A tryptophan, set in a helix between a lysine and a methionine, is the landmark of this site on the bacterial endoribonuclease YbeY. The site continues across strands and loops where hydrophobic side chains mix with many acidic ones.

The target sequence is: MKIELENNSHVKCNEKGIQSVAEFALNKLGIHPDSELAIRLVTEEEISELHVKWMNLPGPTDVLSFPMDEMKPNSASNGPGIIGDIVLCPAFAEKNGKQSLEKELELLTVHGVLHLLGYDHQEILDEEIMFKLQEDFLNQWRMKV

The starting design, a 63-residue minibinder, is: MDERIFEILERALRENPYSEVEIEMLYSIARRLARMAEESGDLEEYVEKAERYFEEGMKAYSR

Predicted structure:
């Protein structure tokens, strides 16, 4: 998996851990291993600009996800693709989260990966599926590190 | 050869206001499209993707 990470947030983070959990989730979801993901850590001001622009909502948030190829789970036989971008705001995640910043960023990363692959939680059954996968991936990944 | 993808992006940048973080993200997307076009040998597929992403817009999801 080609996972580029750029940290412009001015917050020190476990960047290798973020890349690792993203790669783990993508592999478990059956995405072609030469596929590309970008992860960008940004300030509250920067993510607020994206939040207003792309979702028409004011203020910061902890994560935004931008799918590109709209890839699906178990699609490795279709070849590699551009999965998309995950934008994280560590400063907001620290204020908003109920766990350590490191664990919160791991959660938000897996959450973003699932959104990039078309998972949603607008309906109760979809929410149960998505959050189950999220919890399972985090538990499995954390047991191996 | 990847100039077509970047021309599409630069046209979108002239026609719409973007913040610095948005511009950085859009250039990163263009570089990935250009790299994939070169590796696949199918420039037209990635030009069409660039038109969709830069001219029609991107989807976003929050928490």
């Amino acid at each position: 998996m080609k996972i580029e990470l750029e940290n412009n947030s001015h917050v020190k983070c476990n960047e290798k851990g973020i890349q690792s959990v993203a790669e783990f989730a993508l592999n478990k979801l059956g995405i072609h291993p030469d596929s590309e993901l970008a992860i960008r850590l940004v300030t509250e001001e920067e993510i607020s600009e994206l939040h207003v622009k792309w979702m028409n909502l004011p203020g910061p948030t902890d994560v935004l996800s931008f799918p590109m190829d709209e890839m699906k789970p178990n699609s490795a036989s279709n070849g590699p693709g551009i999965i998309g971008d995950i934008v994280l705001c560590p400063a907001f995640a620290e204020k908003n989260g109920k766990q350590s910043l490191e664990k919160e960023l791991e959660l938000l990363t897996v959450h973003g990966v699932l959104h990039l692959l078309g998972y949603d939680h607008q309906e109760i059954l979809d929410e149960e599926i998505m959050f189950k996968l999220q919890e399972d991936f985090l538990n499995q990944w954390r047991m191996k590190v | 050869m990847d100039e077509r993808i970047f021309e599409i992006l630069e046209r979108a940048l002239r026609e719409n206001p973007y913040s610095e973080v948005e511009i950085e993200m859009l250039y990163s997307i263009a570089r990935r499209l250009a790299r994939m076009a070169e590796e696949s040998g199918d420039l037209e597929e990635y030009v069409e993707k660039a038109e969709r992403y830069f001219e029609e817009g991107m989807k976003a999801y929050s928490r």

Every structure and binding verdict here comes from computation, not experiment. At the start, the binder's second helix runs from target L50 across the strands to I82, its third helix meets target M68 and D69, and its tail passes the tryptophan, W54, on the way to target H115. Each variant is made from the parent, meaning the best design so far.

Is predicted binding better after E24->R, in the binder's second helix, or not?

Result: Not better; about the same, so the parent stays. Glutamate forms a salt bridge with target R40, whereas arginine pairs with target E6 and E46. With partners of both signs in reach, the reversal seems to trade one attraction for another.

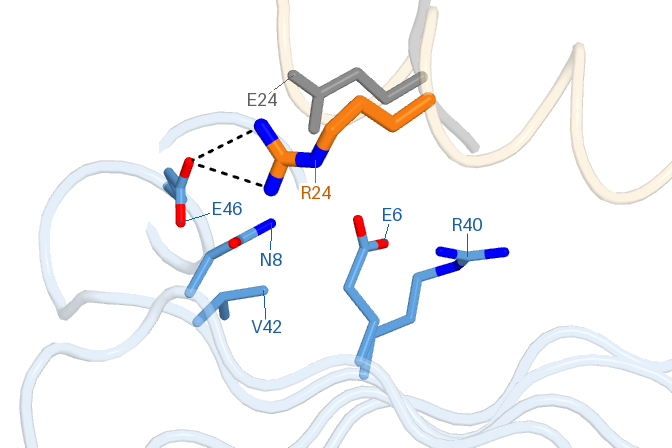
E24->R, with the old side chain in gray, the new one in orange, and target E6, N8, R40, V42 and E46 in blue. Each close-up shows one of several predicted models, with close polar atoms joined by dashes; only those that persist from model to model count as bonds in the text.

How does the tail variant M58->F stack up against the parent on predicted binding?

Result: Ahead of it, and it becomes the parent. Both side chains rest against target W54 and M68, so the stiffer aromatic ring may simply fit this hydrophobic patch better. The gain comes although the backbone of binder R63 loses its hydrogen bond to target H121.

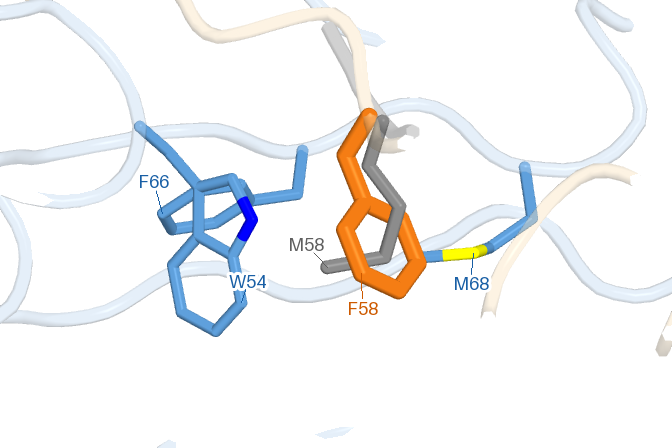
M58->F beside target W54, F66 and M68.

Does Y53->R, in the third helix, weaken or strengthen the modelled association with the target?

Result: It does neither and is not kept. Arginine lies against target M68 as tyrosine does, while its hydrogen bond shifts from the backbone of M68 to that of P67. It appears to do much the same job.

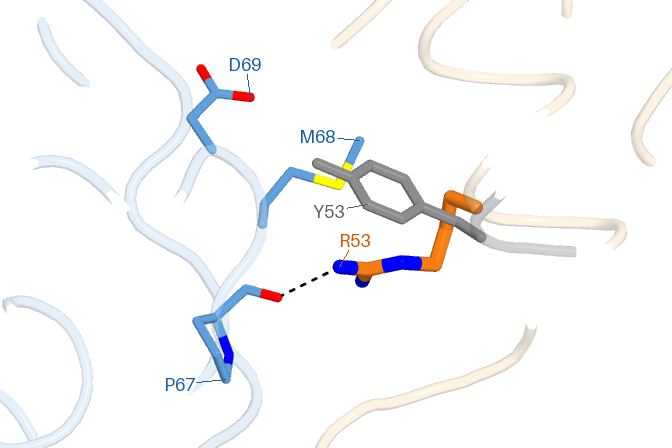
Y53->R with target P67, M68 and D69.

Weaker or stronger in the prediction: the binder with R35->Y in the second helix and K59->E in the tail?

Result: Neither, and the parent stands. Binder Y35 leans on target E36 in place of arginine's salt bridges to E4 and E36. Binder E59 gives up lysine's contact with target P67 and sits near the like-charged E70. These changes look costly, so the contacts do not readily explain the tie.

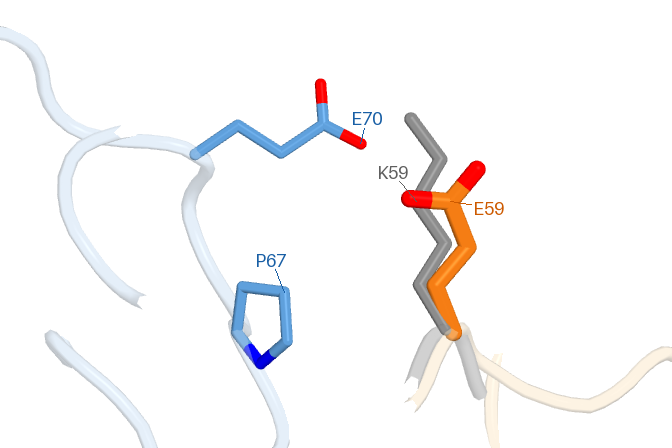
K59->E near target P67 and E70.

Is computed binding better after E22->D and I29->H, both in the second helix, or not?

Result: Not. It is far worse, and both are dropped. The shorter D22 hydrogen-bonds to target W54 and still touches L50, but no longer packs against K53 or W54. Binder P17 also loses its backbone hydrogen bond to target K53. Binder H29 stays on target M68 and adds a hydrogen bond to D85. A looser hold on the target helix may be the cost, but neither substitution is tested alone.

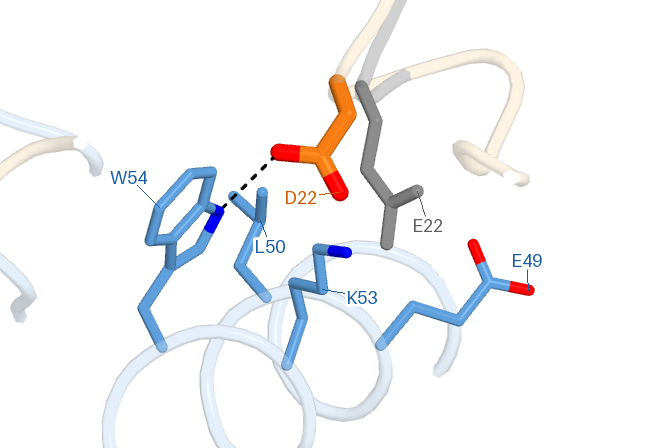
E22->D facing target E49, L50, K53 and W54.

How does S28->G, midway along the second helix, compare with the parent on expected binding?

Result: It falls behind, so serine stays. Serine only grazes target E4, A38 and R40, and glycine grazes just R40. With so little contact at stake, glycine's tendency to destabilize a helix is a plausible cause.

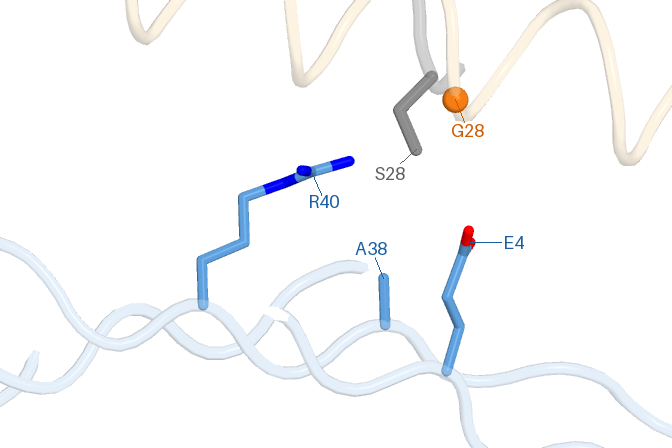
S28->G opposite target E4, A38 and R40.

Do R32->L and E39->P, in the second helix, weaken or strengthen the predicted association?

Result: They weaken it greatly and are discarded. In the parent, R32 lies along target E36, hydrogen-bonds to the backbone of G84 and forms a salt bridge with D85, while binder E39 pairs with target K2. The variant cannot be placed reliably on the target, so its contacts are unknown. Leucine cannot make arginine's polar bonds and proline disrupts helices, so either or both could be responsible.

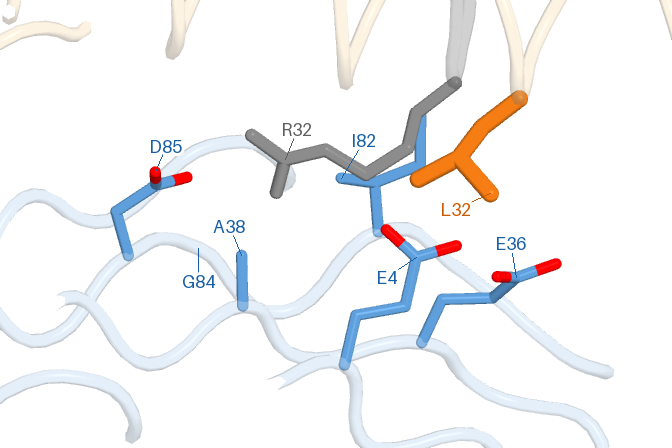
R32->L among target residues including E36, G84 and D85.

Weaker or stronger, as modelled: the binder with I29->R and E39->R in its second helix?

Result: Stronger, and both pass into the parent. Binder R29 keeps isoleucine's contact with target M68, adding a salt bridge to D85 and hydrogen bonds to the backbones of F66 and P67. Binder R39 leaves target K2 to pair with E36 and bond to the backbone of D34. Arginine seems well suited to this stretch of carboxylates and carbonyls, though the credit cannot be divided.

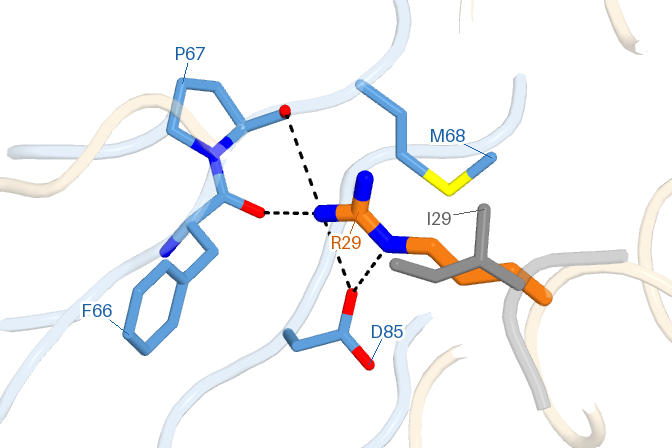
I29->R with target F66, P67, M68 and D85.

Is predicted binding better after S62->G, near the tip of the tail, or not?

Result: Better, yes, and glycine is carried forward. The backbone hydrogen bond to target H115 remains, while serine's contact with target M55 disappears. The contacts do not explain the gain; perhaps glycine lets the tail bend with less strain.

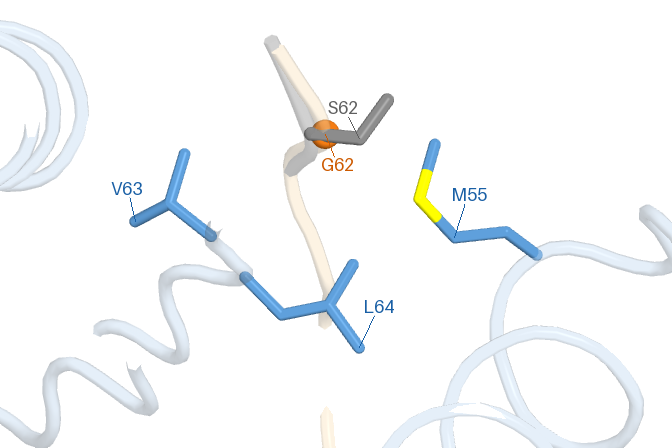
S62->G near target M55, V63 and L64.

How does the variant with R39->E in the second helix and G57->E just before F58 stack up on computed binding?

Result: Behind the parent, which stays. Binder E39 regains the salt bridge to target K2, but loses the bond to D34 and now faces E36 with a like charge. Binder E57 packs against target W54, which glycine hardly reaches. The loss fits a preference for arginine at 39, although E57 may share the blame.

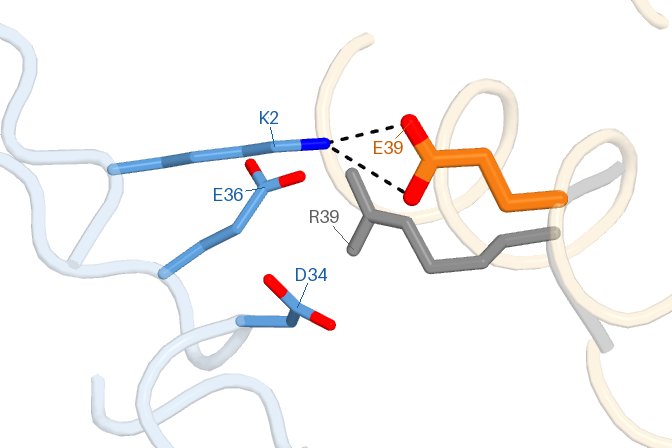
R39->E beside target K2, D34 and E36.

Does M36->A, late in the second helix, weaken or strengthen the expected association?

Result: It does neither, and methionine is retained. Methionine covers target P80, G81 and I82, while alanine reaches only I82. The extra coverage of this target loop apparently adds little.

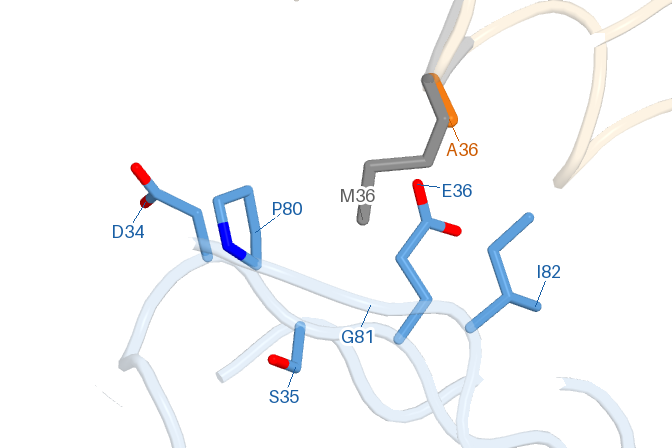
M36->A with target residues including P80, G81 and I82.

Weaker or stronger by computation: the binder with Y46->F in its third helix?

Result: Neither, so the parent is unchanged. Without the hydroxyl, the ring only brushes target I82, and binder S28 loses a hydrogen bond to target E4. Neither contact seems decisive.

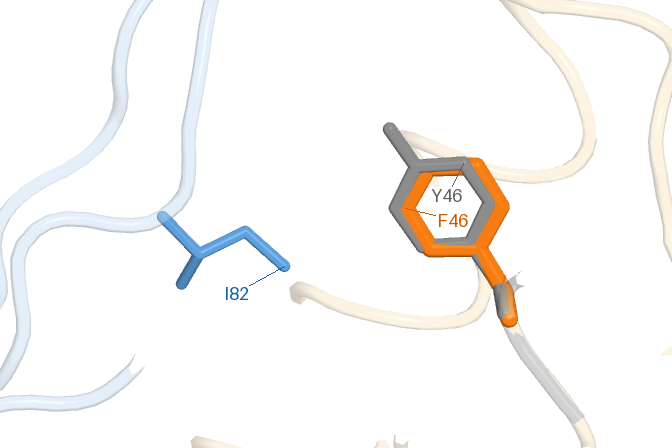
Y46->F next to target I82.

Is modelled binding better after P17->A, in the loop before the second helix, or not?

Result: Not better; essentially unchanged, and proline stays. This position hydrogen-bonds to target K53 through its backbone, which alanine does too. That probably explains why the swap matters so little.

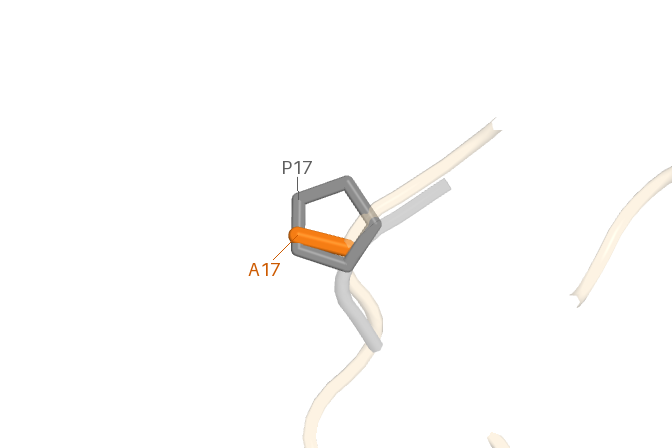
P17->A, with no target residue close enough to be drawn.

How does the variant with S19->D in that loop and E22->S in the second helix compare on predicted binding?

Result: It trails the parent and is set aside. Binder D19 brings a negative charge against target E49. Binder S22 keeps the hydrogen bond to target W54, but loses glutamate's salt bridge to K53 and its packing against L50 and K53. Repulsion, lost reach or both could account for the decline.

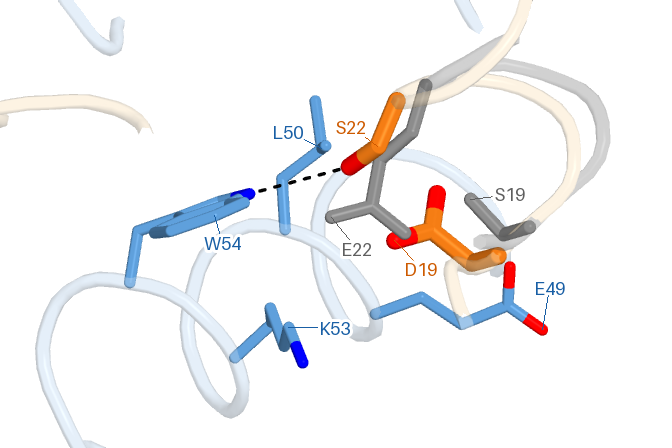
S19->D and E22->S facing target E49, L50, K53 and W54.

Do E24->L in the second helix and Y61->R in the tail weaken or strengthen the computed association?

Result: They do neither and are not adopted. Binder L24 loses the hydrogen bond to target N8 and the salt bridge to R40, but its backbone still bonds to R40. Binder R61 preserves tyrosine's backbone pairing with target S65 and its packing against P67 and H115, adding a bond to the H115 backbone. The substitutions may each be neutral, or may offset one another.

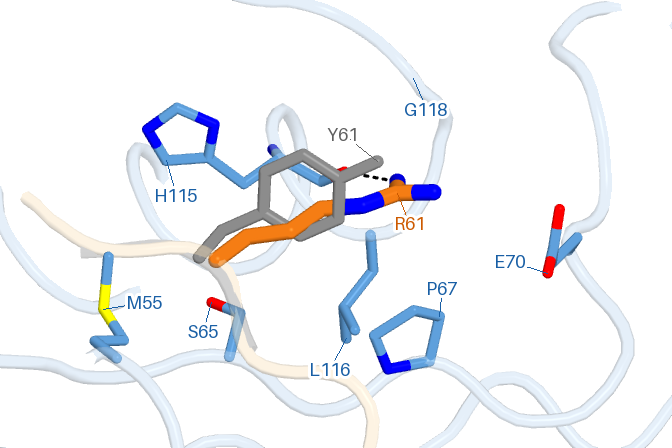
Y61->R among target residues including S65, P67 and H115.

Weaker or stronger in the model: the binder with Y53->H in its third helix?

Result: Neither, and tyrosine remains. Histidine still rests on target M68 and bonds to its backbone, but lacks the hydrogen bond to target D69, which therefore looks dispensable.

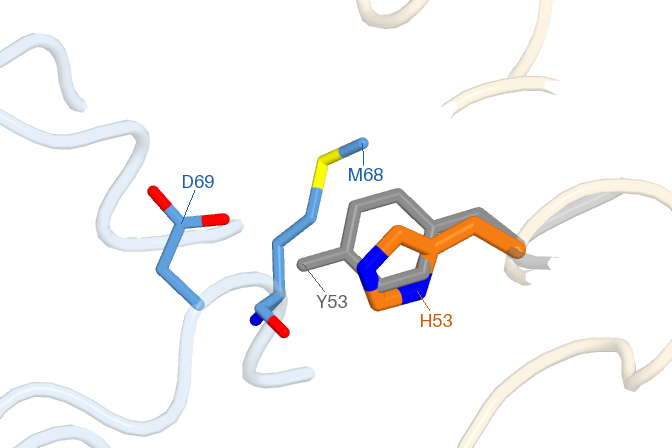
Y53->H beside target M68 and D69.

Is expected binding better after E24->R in the second helix of the present parent, or not?

Result: Not better; level again, so glutamate stays. Arginine keeps the hydrogen bonds to target N8 and R40 and gains a salt bridge to E46, but its charge now opposes that of R40. Gain and loss plausibly cancel.

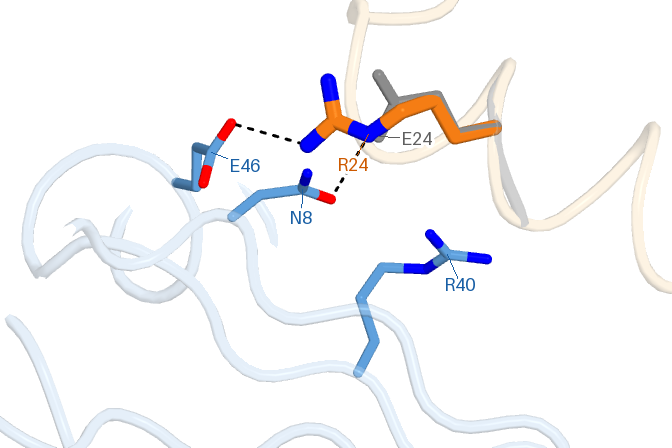
E24->R with target N8, R40 and E46.

How does the tail variant Y61->I stack up against the parent on modelled binding?

Result: Roughly level, and it is not kept. Isoleucine maintains both the backbone pairing with target S65 and the packing against P67 and H115, suggesting that an aromatic ring is not required here.

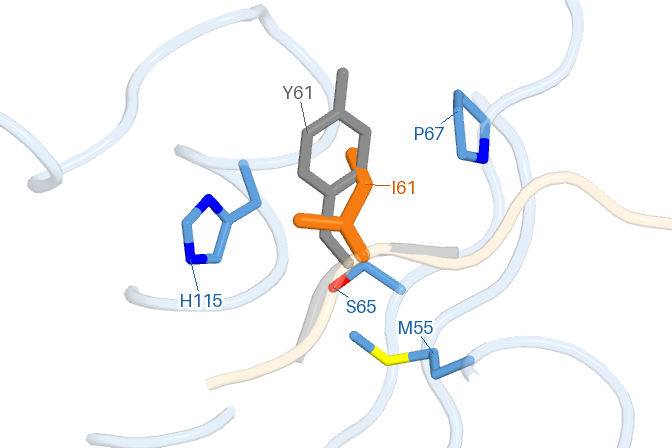
Y61->I near target M55, S65, P67 and H115.

Do E24->D in the second helix and Y53->F in the third weaken or strengthen the predicted association?

Result: They do neither, and the parent holds. Binder D24 loses the side-chain links to target N8 and R40, keeping its backbone bond to R40. Binder F53 stays against target M68 without tyrosine's hydrogen bonds to M68 and D69. These polar side-chain contacts seem to contribute little.

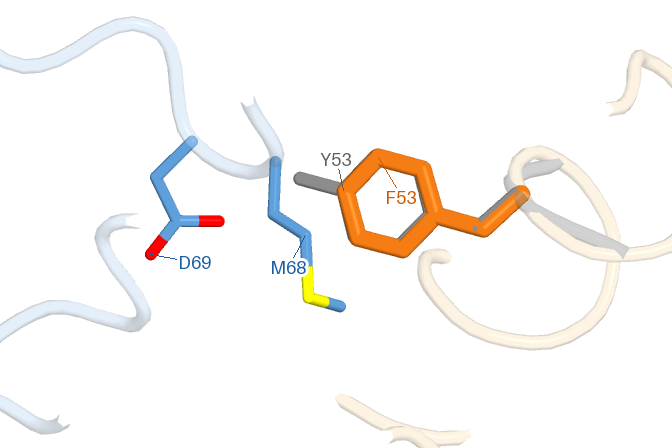
Y53->F beside target M68 and D69.

The best design overall carries M58->F, I29->R, E39->R and S62->G. It is predicted to bind far better than the start, and its interface is modelled with confidence.

Its sequence is: MDERIFEILERALRENPYSEVEIEMLYSRARRLARMAERSGDLEEYVEKAERYFEEGFKAYGR

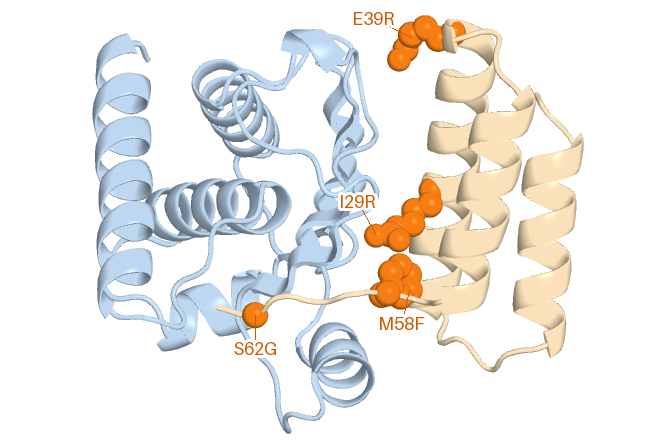
The whole final complex, with the target in pale blue, the binder in pale orange, and side chains that differ from the start as orange spheres.

What does this target want from a binder?

The predictions favor a helix that presents arginines to the acidic strands. Binder R29 and R32 pair with target D85 and bond to nearby backbone, while binder R39 pairs with target E36, though the evidence for each comes from paired substitutions. Alongside them, binder M25 and L33 cover hydrophobic surface that includes target F66, V87 and I82. At binder position 22, glutamate has the length and charge to span target L50, K53 and W54. In the tail, the predictions favor phenylalanine at 58, against target W54 and F66, and glycine at 62, each supported by a single substitution.

Other binder positions leave more choice. Position 53 accepts varied side chains that rest on target M68, and position 61 accepts several that cover target P67 and H115 while the backbone pairs with S65. Position 24 tolerates either charge or none, and the smaller side chains tried at 17, 36 and 46 change little.

The predictions argue against glycine at helical position 28. With less certainty, since these changes come in pairs, they also disfavor shortening binder E22, placing aspartate at 19 or histidine at 29, replacing R32 with leucine, and putting proline or glutamate at 39.